Shaping an antibody Fv against a phage tail assembly protein

The site on this phage tail assembly protein poses a problem of mixed chemistry. Its helices and loops place isoleucine, leucine and phenylalanine beside glutamates and polar amides, so a binder must cover hydrocarbon without stripping neighbouring polar groups of water and leaving them unpaired. All structures and binding outcomes described here are computed, and none is measured.

Target sequence: MSNTVKLKAKLDDVIIELEGELKVGGKPVSKIIMRQPLIKDIKLVNHIEDEIENNATLIANLTGHTVEEIESLPTHIFEALIEGLQSFQSSKEVMS

Starting Fv: VH: EVQLVESGGGLVQPGGSLRLSCAASGFTIDDNRIHWVRQAPGKGLEWVASILAILGSTYYADSVKGRFTISADTSKNTAYLQMNSLRAEDTAVYYCARSNFIVFGGPFDYWGQGTLVTVSS VL: DIQMTQSPSSLSASVGDRVTITCRASQSGSYFAAWYQQKPGKAPKLLIYSNSKLQSGVPSRFSGSRSGTDFTLTISSLQPEDFATYYCQQSYKSFRYTFGQGTKVEIK

The two are predicted to dock like this:
Amino acid sequence: MSNTVKLKAKLDDVIIELEGELKVGGKPVSKIIMRQPLIKDIKLVNHIEDEIENNATLIANLTGHTVEEIESLPTHIFEALIEGLQSFQSSKEVMS
Amino acid sequence: EVQLVESGGGLVQPGGSLRLSCAASGFTIDDNRIHWVRQAPGKGLEWVASILAILGSTYYADSVKGRFTISADTSKNTAYLQMNSLRAEDTAVYYCARSNFIVFGGPFDYWGQGTLVTVSS
Amino acid sequence: DIQMTQSPSSLSASVGDRVTITCRASQSGSYFAAWYQQKPGKAPKLLIYSNSKLQSGVPSRFSGSRSGTDFTLTISSLQPEDFATYYCQQSYKSFRYTFGQGTKVEIK
């Protein structure tokens, strides 16, 4: 029997809402919106061997911020963005 | 449910070869990174090799580079570890594990139960 | 290679004790740690990821934290089923993964 995958696609962006005022690139930001990554997005960063730089560059591309802006975030915000990336894969379920 | 099942372990003489298999179910290996981790008797965990099959990217620990080859057959949803030029120090239980293909450096969230490789005269 | 040094390498404790295991990275290039539990004859099981996040199905008595290059796993009240060996894991550069040498937790 072949393995059949029926995906329940989750098309929503990941939204990290910020309590208080945070400036990103000198502009106040109340939330960071991260779109679902495409395989092309993963391919673009696959040559980056540093873990932090790899993930920050992917997040930058998905959020429309610069890498410097992403790397300058408070650590708990950066960790929330990493959790958001992981959630895109966790929405892919194998369904029969 | 997510499962990984290793097979192909056994007794082999030094200098011999062996191929391990890691059959995945409940997810596709295309959408994941697959890792081999070994544990010598009474010792700790040692990462061996990784593959990101959708991009064809492979990575190896220095201790096995040039001797081991990780590969994947996405049509069979199975990863492989080809082990050549085996040495006594390669004796271990070999586990396969997966991680998120999107996040680089993420944790190994599911592991198989392992297969024993014994390299002995 | 990044060195991951766990301490202690073994400990004896009683049920109900607070247990702390530390993993120190040799360089400040690693950002995230994961923690695994392994019982004899079994595969490792993920407990903590991203330094402090609890894997689904893991009891809340387990927690993790980071301070600089020190990563800590804490069991707030040790239970009989927690006697096992614990490993930390990190990746650093060049797509390499490194495990600590392990900490064996035994009942006193």

Binder residues carry VH or VL, and unprefixed residues belong to the target. Numbering runs sequentially along each chain. Each mutant is built on and compared with the reference, the best design so far, which changes only where stated.

1. In VH Ile102→Gln/VL Gly29→Phe, the original CDR-H3 isoleucine rests against Pro37, Ile42, Leu85 and Phe88, while the glycine grazes Ile52. The interface is predicted to become weaker. Glutamine hydrogen-bonds to the Phe88 backbone but gives up Ile42 and Leu85, and hydrogen bonds to Gln89 disappear elsewhere. The phenylalanine adds little contact. An amide probably suits this hydrophobic patch poorly.

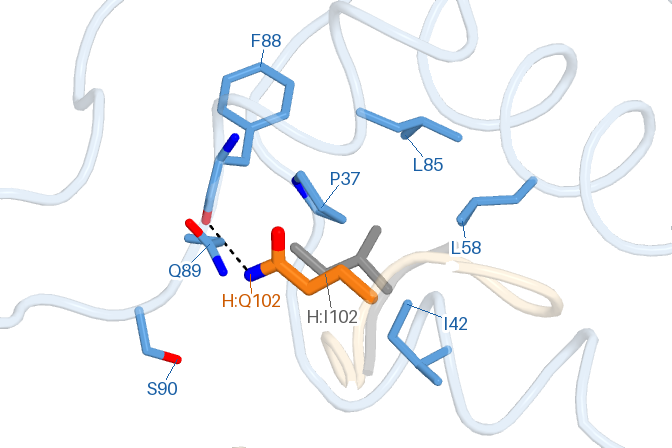
VH Ile102→Gln, with the old side chain gray, the new one orange, and target residues including Pro37, Ile42, Leu85 and Phe88 blue. The close-ups each come from a single predicted structure, whose polar contacts are dashed; the text goes by what most predictions agree on, which may be fewer bonds.

2. VH Phe101→Trp/VL Tyr92→Asn alters a CDR-H3 ring touching Ile39 and Gln89 and a CDR-L3 ring at the fringe of Glu49, Asp50 and Glu51. The change does not appreciably alter predicted affinity. Tryptophan trades Ile39 for Ile42 and keeps Gln89, while asparagine finds no lasting partner, suggesting that the tyrosine contributes little.

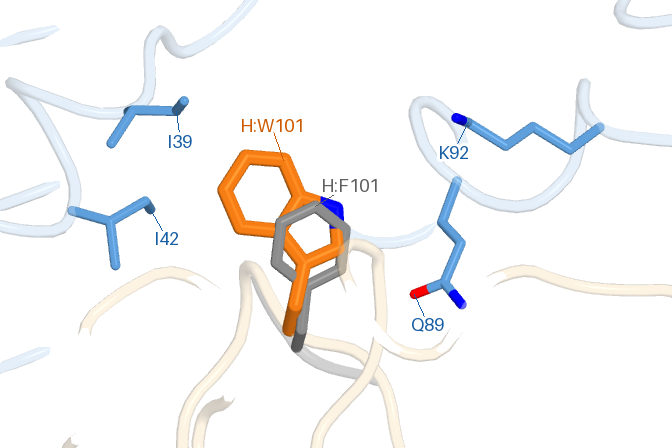
VH Phe101→Trp beside Ile39, Ile42 and Gln89.

3. VH Asp31→Asn/VL Ser94→Arg replaces a CDR-H1 aspartate paired with Lys92 and Gln89, and a CDR-L3 serine hydrogen-bonded to Glu49. As modelled, it appears to leave binding unaffected. The salt bridge and hydrogen bonds go, but arginine lies against Glu49, where its opposite charge may compensate.

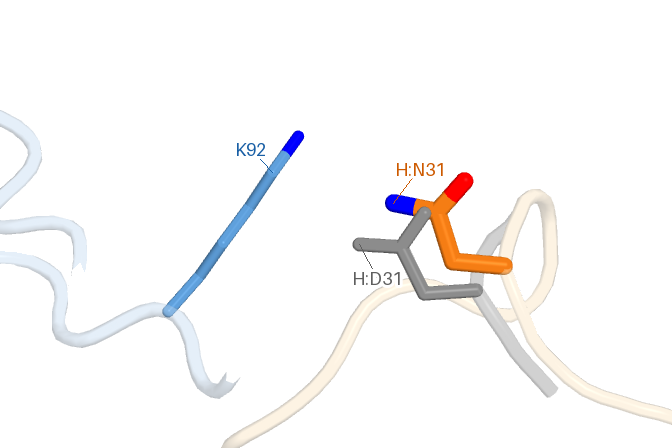
VH Asp31→Asn near Lys92.

4. VH Leu55→Tyr/VH Asn100→Ala changes a CDR-H2 leucine lying across Ile42, Lys43 and Asn46, and a CDR-H3 asparagine hydrogen-bonded to Gln89. Computationally, the mutant binds far less favorably than the reference. Its placement on the target is too uncertain to interpret. Crowding by tyrosine and loss of the amide are both possible causes.

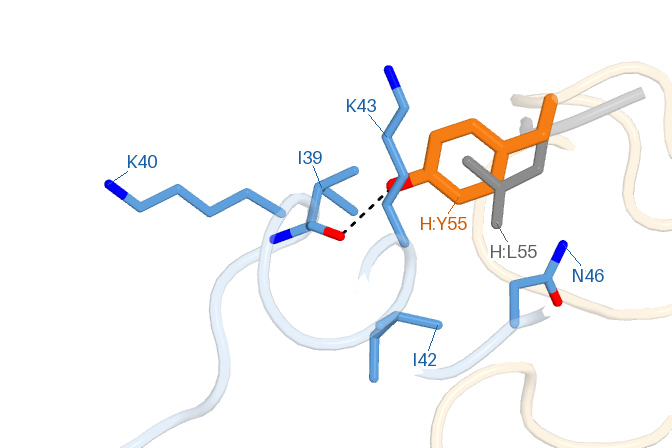
VH Leu55→Tyr with Ile42, Lys43 and Asn46.

5. VH Ile102→Val/VL Tyr31→Asn shortens the residue on the hydrophobic patch and removes a CDR-L1 ring from Ile52. The mutant is expected to engage the target about as tightly as the reference. Valine loses Phe88 but retains Pro37, Ile42 and Leu85, and asparagine only brushes Ile52. A smaller side chain seems tolerable in this background if it remains nonpolar.

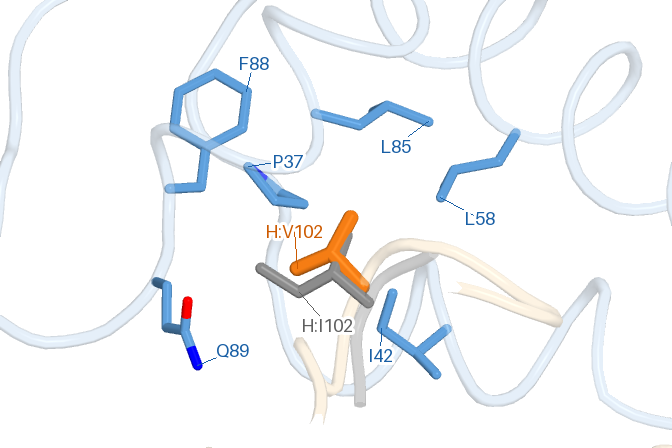
VH Ile102→Val among Pro37, Ile42, Leu85 and Phe88.

6. VH Leu55→Gln/VL Phe95→Met exchanges the leucine on Ile42, Lys43 and Asn46, and a CDR-L3 ring against Ile48 and Glu49. Applied to the reference, the pair is predicted to be binding-neutral. Glutamine releases Ile42 but keeps Lys43 and Asn46, polar neighbours that may accommodate its amide. Methionine scarcely reaches Glu49, which suggests that the ring is dispensable.

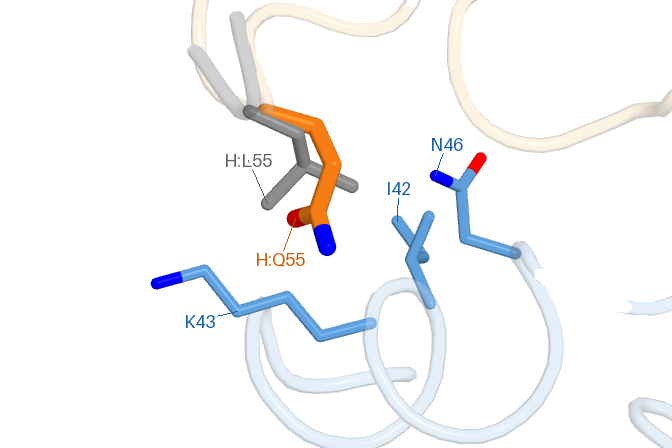
VH Leu55→Gln beside Ile42, Lys43 and Asn46.

7. VH Gly26→Tyr/VH Leu52→Ile involves a CDR-H1 glycine with no stable contact and a CDR-H2 leucine skimming Asn46. The computed interface becomes neither stronger nor weaker. Tyrosine reaches Val94 and isoleucine stays marginal, while VH Phe101 loses its packing against Gln89. Gain and loss may cancel.

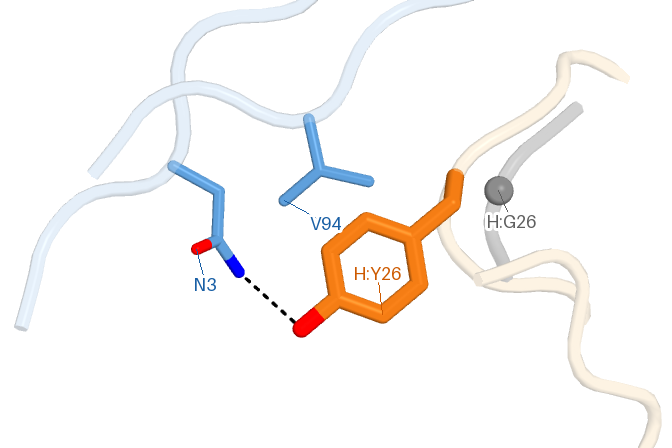
VH Gly26→Tyr with Asn3 and Val94.

8. VH Ile102→Trp/VL Ser50→Thr enlarges the isoleucine on Pro37, Ile42, Leu85 and Phe88, and a CDR-L2 serine grazing Gln86. The change increases predicted affinity, and this mutant becomes the reference. Tryptophan exchanges Leu85 for Leu38, while threonine meets Glu79 and hydrogen-bonds to Gln86. Hydrogen bonds from VH to Gln89 are lost. The broad indole, the threonine contacts or both may outweigh that loss.

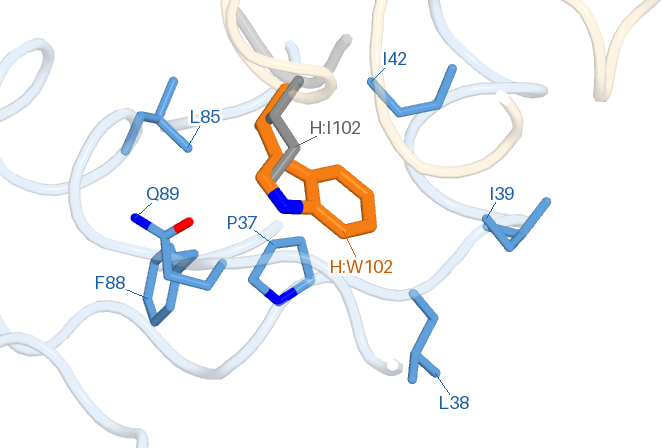
VH Ile102→Trp among Pro37, Leu38, Ile42, Leu85 and Phe88.

9. VL Tyr31→Phe/VL Phe32→Ile/VL Tyr49→Ser alters a CDR-L1 tyrosine on Ile52, its neighbour on Phe78 and Ile82, and a framework tyrosine on Gln86. In the model, the combination appears to enhance binding, and it becomes the reference. Phenylalanine spans Ile52, Thr75, Phe78 and Glu79, isoleucine lies against Glu51 and Ile82, and both make backbone hydrogen bonds to Glu51. The serine and VL Thr50 hydrogen-bond to Glu83. Smaller side chains may let VL settle closer, although no single mutation can be credited.

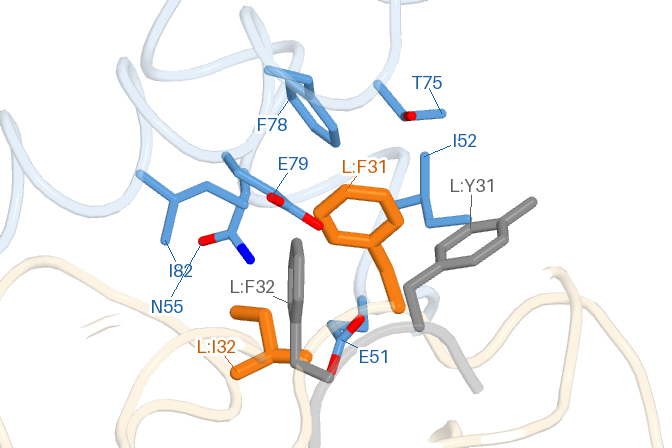
VL Tyr31→Phe/VL Phe32→Ile with Glu51, Ile52, Phe78, Glu79 and Ile82.

10. VH Val103→Thr/VL Ser52→Asp replaces a CDR-H3 valine against Leu85 and Gln86, and a CDR-L2 serine at the edge of Glu79. Computed binding compares very unfavorably with the reference. Threonine loses Leu85, aspartate has no persistent contact, and the CDR-L1 hydrogen bonds to Glu51 disappear. A hydroxyl beside leucine and an acid near glutamate are both plausible liabilities.

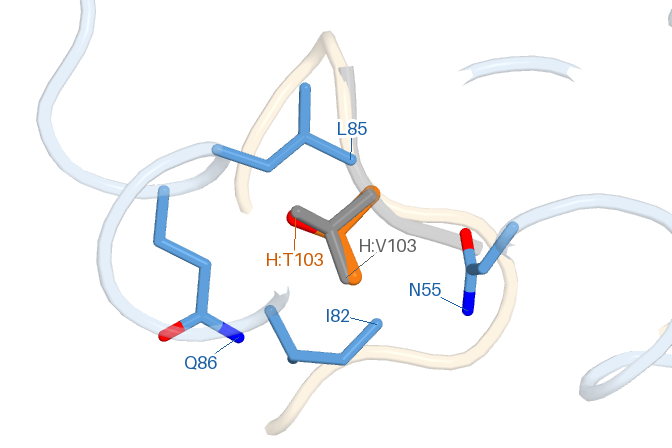
VH Val103→Thr near Ile82, Leu85 and Gln86.

11. In VL Ser49→Trp/VL Lys53→Tyr/VL Ser91→Gln, the first two original residues contact Glu83, and the third, in CDR-L3, hydrogen-bonds to Glu51. The mutant is predicted to engage the target less tightly than the reference. Both rings rest against Glu83, but the hydrogen bonds of both serines and of VL Thr50 are gone. The added bulk probably covers carboxylates while displacing their partners.

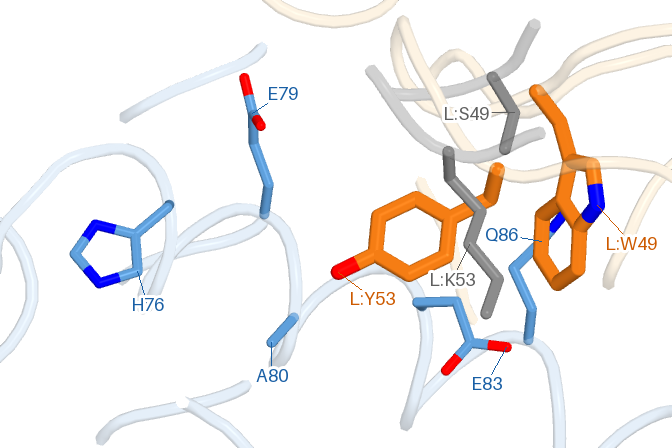
VL Ser49→Trp/VL Lys53→Tyr beside Glu79, Glu83 and Gln86.

12. VH Gly106→Glu/VL Thr50→Trp changes a CDR-H3 glycine brushing Gln86 and the threonine that lies along Glu79, Ile82 and Glu83 and hydrogen-bonds to Glu83 and Gln86. Applied to the reference, it strongly disfavors predicted binding. Glutamate gains a hydrogen bond to Gln86, but tryptophan retains only Ile82, and VH Phe104 leaves Glu49 and Asp50. The indole may be too large here, and another acid may be unwelcome near this acidic surface.

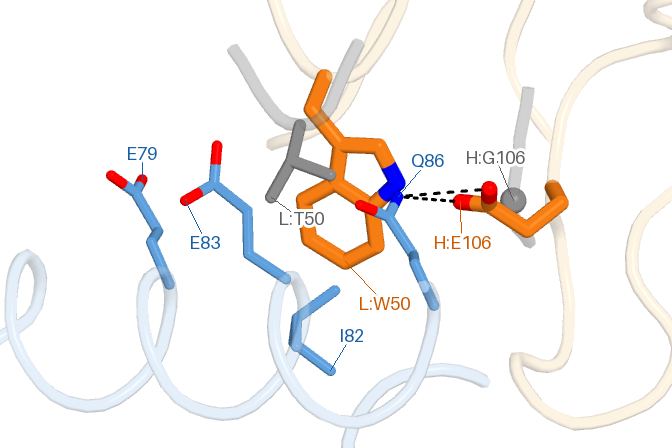
VH Gly106→Glu/VL Thr50→Trp with Glu79, Ile82, Glu83 and Gln86.

13. VH Phe101→Met/VL Phe95→Gly replaces one ring now resting on Ile42 and another on Ile48 and Glu49. The interface is predicted to become stronger, and the mutant is carried forward as the reference. Both new residues make only glancing contact, while VH Ile54 regains an earlier contact with Ile39. The contacts do not readily explain the gain, though less bulk might ease the fit of neighbouring loops.

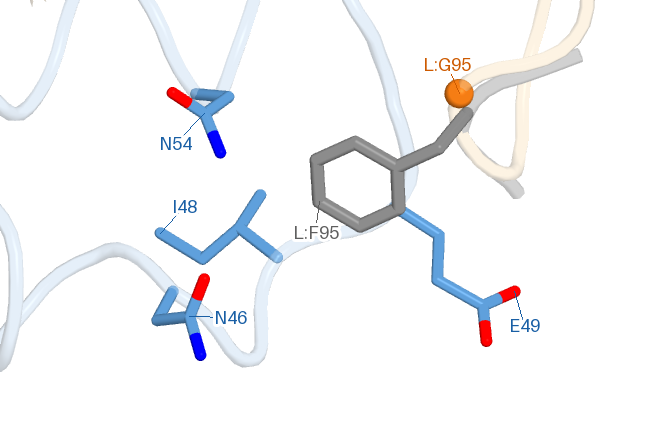
VL Phe95→Gly near Ile48 and Glu49.

14. VH Leu55→Lys/VL Ser49→Tyr exchanges the leucine across Ile42, Lys43 and Asn46, and reverts the serine bonded to Glu83. The change sharply decreases predicted affinity. Lysine only skims the leucine's partners, tyrosine contacts Gln86 instead of Glu83, and VL Phe31 loses Thr75 and Glu79. Repulsion from Lys43 and a disturbed VL fit could each contribute.

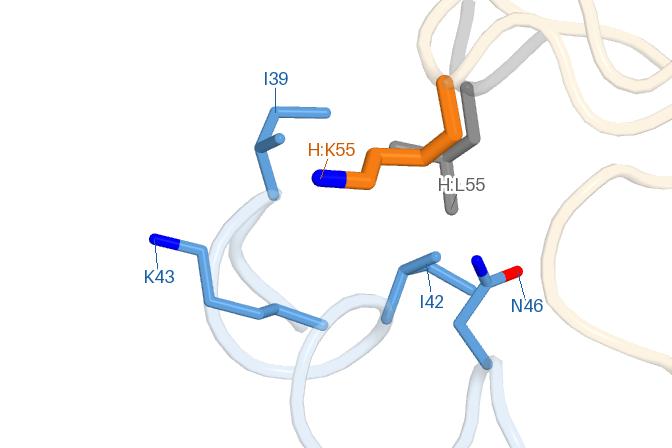
VH Leu55→Lys with Ile42, Lys43 and Asn46.

15. VH Ile54→Tyr/VH Met101→Trp puts aromatics in place of a CDR-H2 isoleucine on Ile39 and the methionine grazing Ile42. As modelled, it appears to impair binding. Both rings lie against Ile39, and these contacts offer no clear cause. Since tryptophan is tolerated in mutant 2, the cost may come from the tyrosine or from giving up the slimmer methionine.

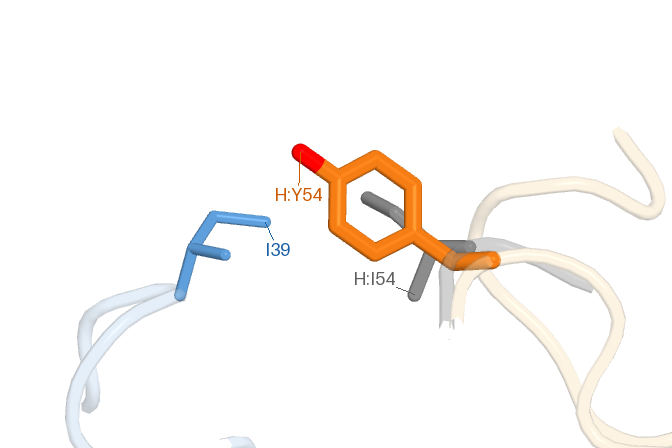
VH Ile54→Tyr beside Ile39.

16. VH Asp31→Ser/VH Met101→Phe/VH Trp102→Ile alters an aspartate now bordering Ser90 and Lys92, the methionine near Ile42, and the tryptophan now covering Pro37, Leu38, Ile42, Leu85 and Phe88. Computationally, the mutant binds much less favorably than the reference. Serine makes no lasting contact, phenylalanine meets Ile39, and isoleucine keeps the patch except for Leu38. The result is consistent with a benefit from the larger indole, but does not isolate it.

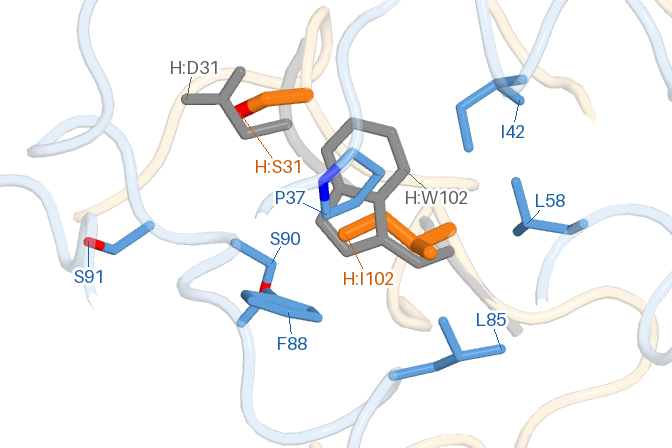
VH Asp31→Ser/VH Trp102→Ile with Pro37, Ile42, Leu85, Phe88 and Ser90.

17. VH Gly106→Ala/VL Ser91→Glu changes a glycine now without a stable partner and the serine hydrogen-bonded to Glu51. The mutant is expected to engage the target about as tightly as the reference. Alanine brushes Gln86, and glutamate brings a like charge close to Glu51. New contacts from VH Val103 and VL Phe31 to Ile82, with a backbone hydrogen bond between VL Phe31 and Glu51, may offset the repulsion.

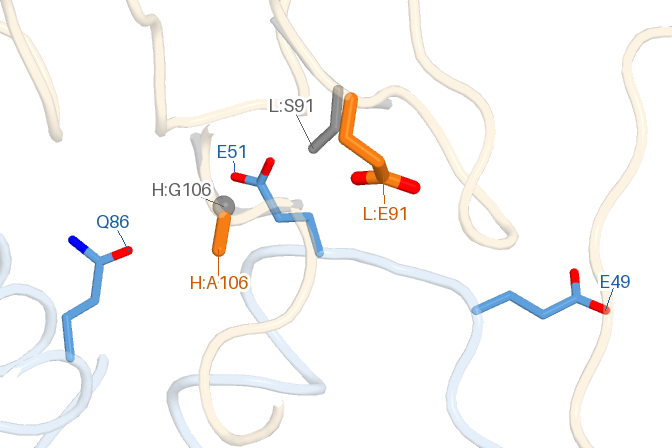
VH Gly106→Ala/VL Ser91→Glu near Glu49, Glu51 and Gln86.

18. VH Leu52→Gln/VL Ser91→Leu/VL Gly95→Arg replaces a leucine skirting Ile42 and Asn46, the serine bonded to Glu51, and the glycine near Glu49. Applied to the reference, the set is predicted to disfavor binding. Glutamine has no regular partner, and leucine lies against Glu51 without a hydrogen bond. Arginine reaches Glu49 and bonds to the Asn46 backbone, but VL Ser94 loses its backbone pairing with Glu49. Covering a carboxylate with hydrocarbon and disturbing CDR-L3 probably cost more than arginine returns.

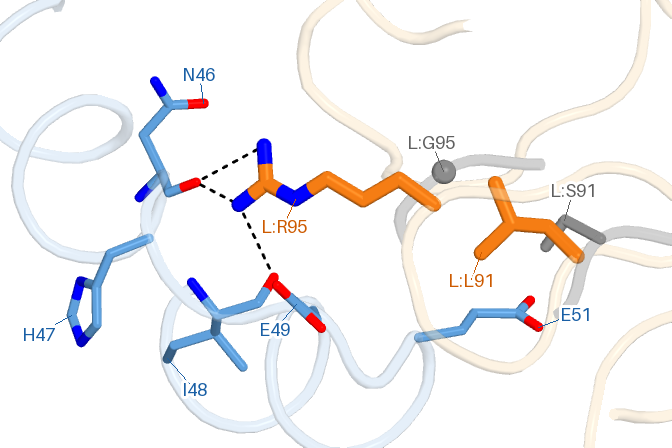
VL Ser91→Leu/VL Gly95→Arg with Asn46, Ile48, Glu49 and Glu51.

The best design overall is mutant 13, which carries VH Phe101→Met/VH Ile102→Trp and VL Tyr31→Phe/VL Phe32→Ile/VL Tyr49→Ser/VL Ser50→Thr/VL Phe95→Gly. Its interface is modelled with confidence, and it is predicted to bind far better than the starting Fv.

Final Fv: VH: EVQLVESGGGLVQPGGSLRLSCAASGFTIDDNRIHWVRQAPGKGLEWVASILAILGSTYYADSVKGRFTISADTSKNTAYLQMNSLRAEDTAVYYCARSNMWVFGGPFDYWGQGTLVTVSS VL: DIQMTQSPSSLSASVGDRVTITCRASQSGSFIAAWYQQKPGKAPKLLISTNSKLQSGVPSRFSGSRSGTDFTLTISSLQPEDFATYYCQQSYKSGRYTFGQGTKVEIK

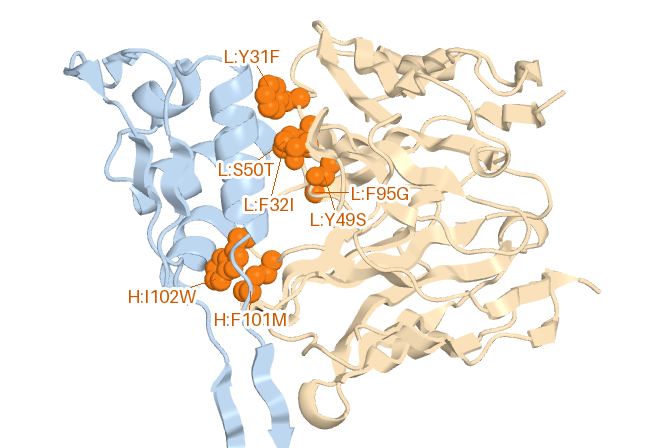
The final complex, with the target pale blue, the binder pale orange, and side chains that differ from the start as orange spheres.

The predictions favor a nonpolar CDR-H3 anchor, with VH Trp102 across Pro37, Leu38, Ile42, Leu85 and Phe88, and VH Val103 against Leu85. VH Ile54 and VH Leu55 extend this with medium-sized aliphatic side chains along the helix from Ile39 to Asn46, although glutamine is tolerated at VH 55. VL Phe31 and VL Ile32 cover a second hydrophobic area around Ile52, Phe78 and Ile82. Toward the glutamates, the models favor small hydroxyl side chains: VL Ser49 and VL Thr50 for Glu83, VL Ser91 for Glu51, and VL Ser94 for Glu49. Rings appear unnecessary at VH 101 and VL 95, as do the initial hydrogen bonds to Gln89.

Because every mutant combines mutations, the liabilities are inferred rather than isolated. The predictions argue against polar residues at VH 102 and VH 103, lysine or tyrosine at VH 55, and added acids at VL 52 and VH 106. They also disfavor large aromatics at VL 49 and VL 50 and leucine at VL 91, where such side chains take the place of a hydroxyl paired with a target carboxylate.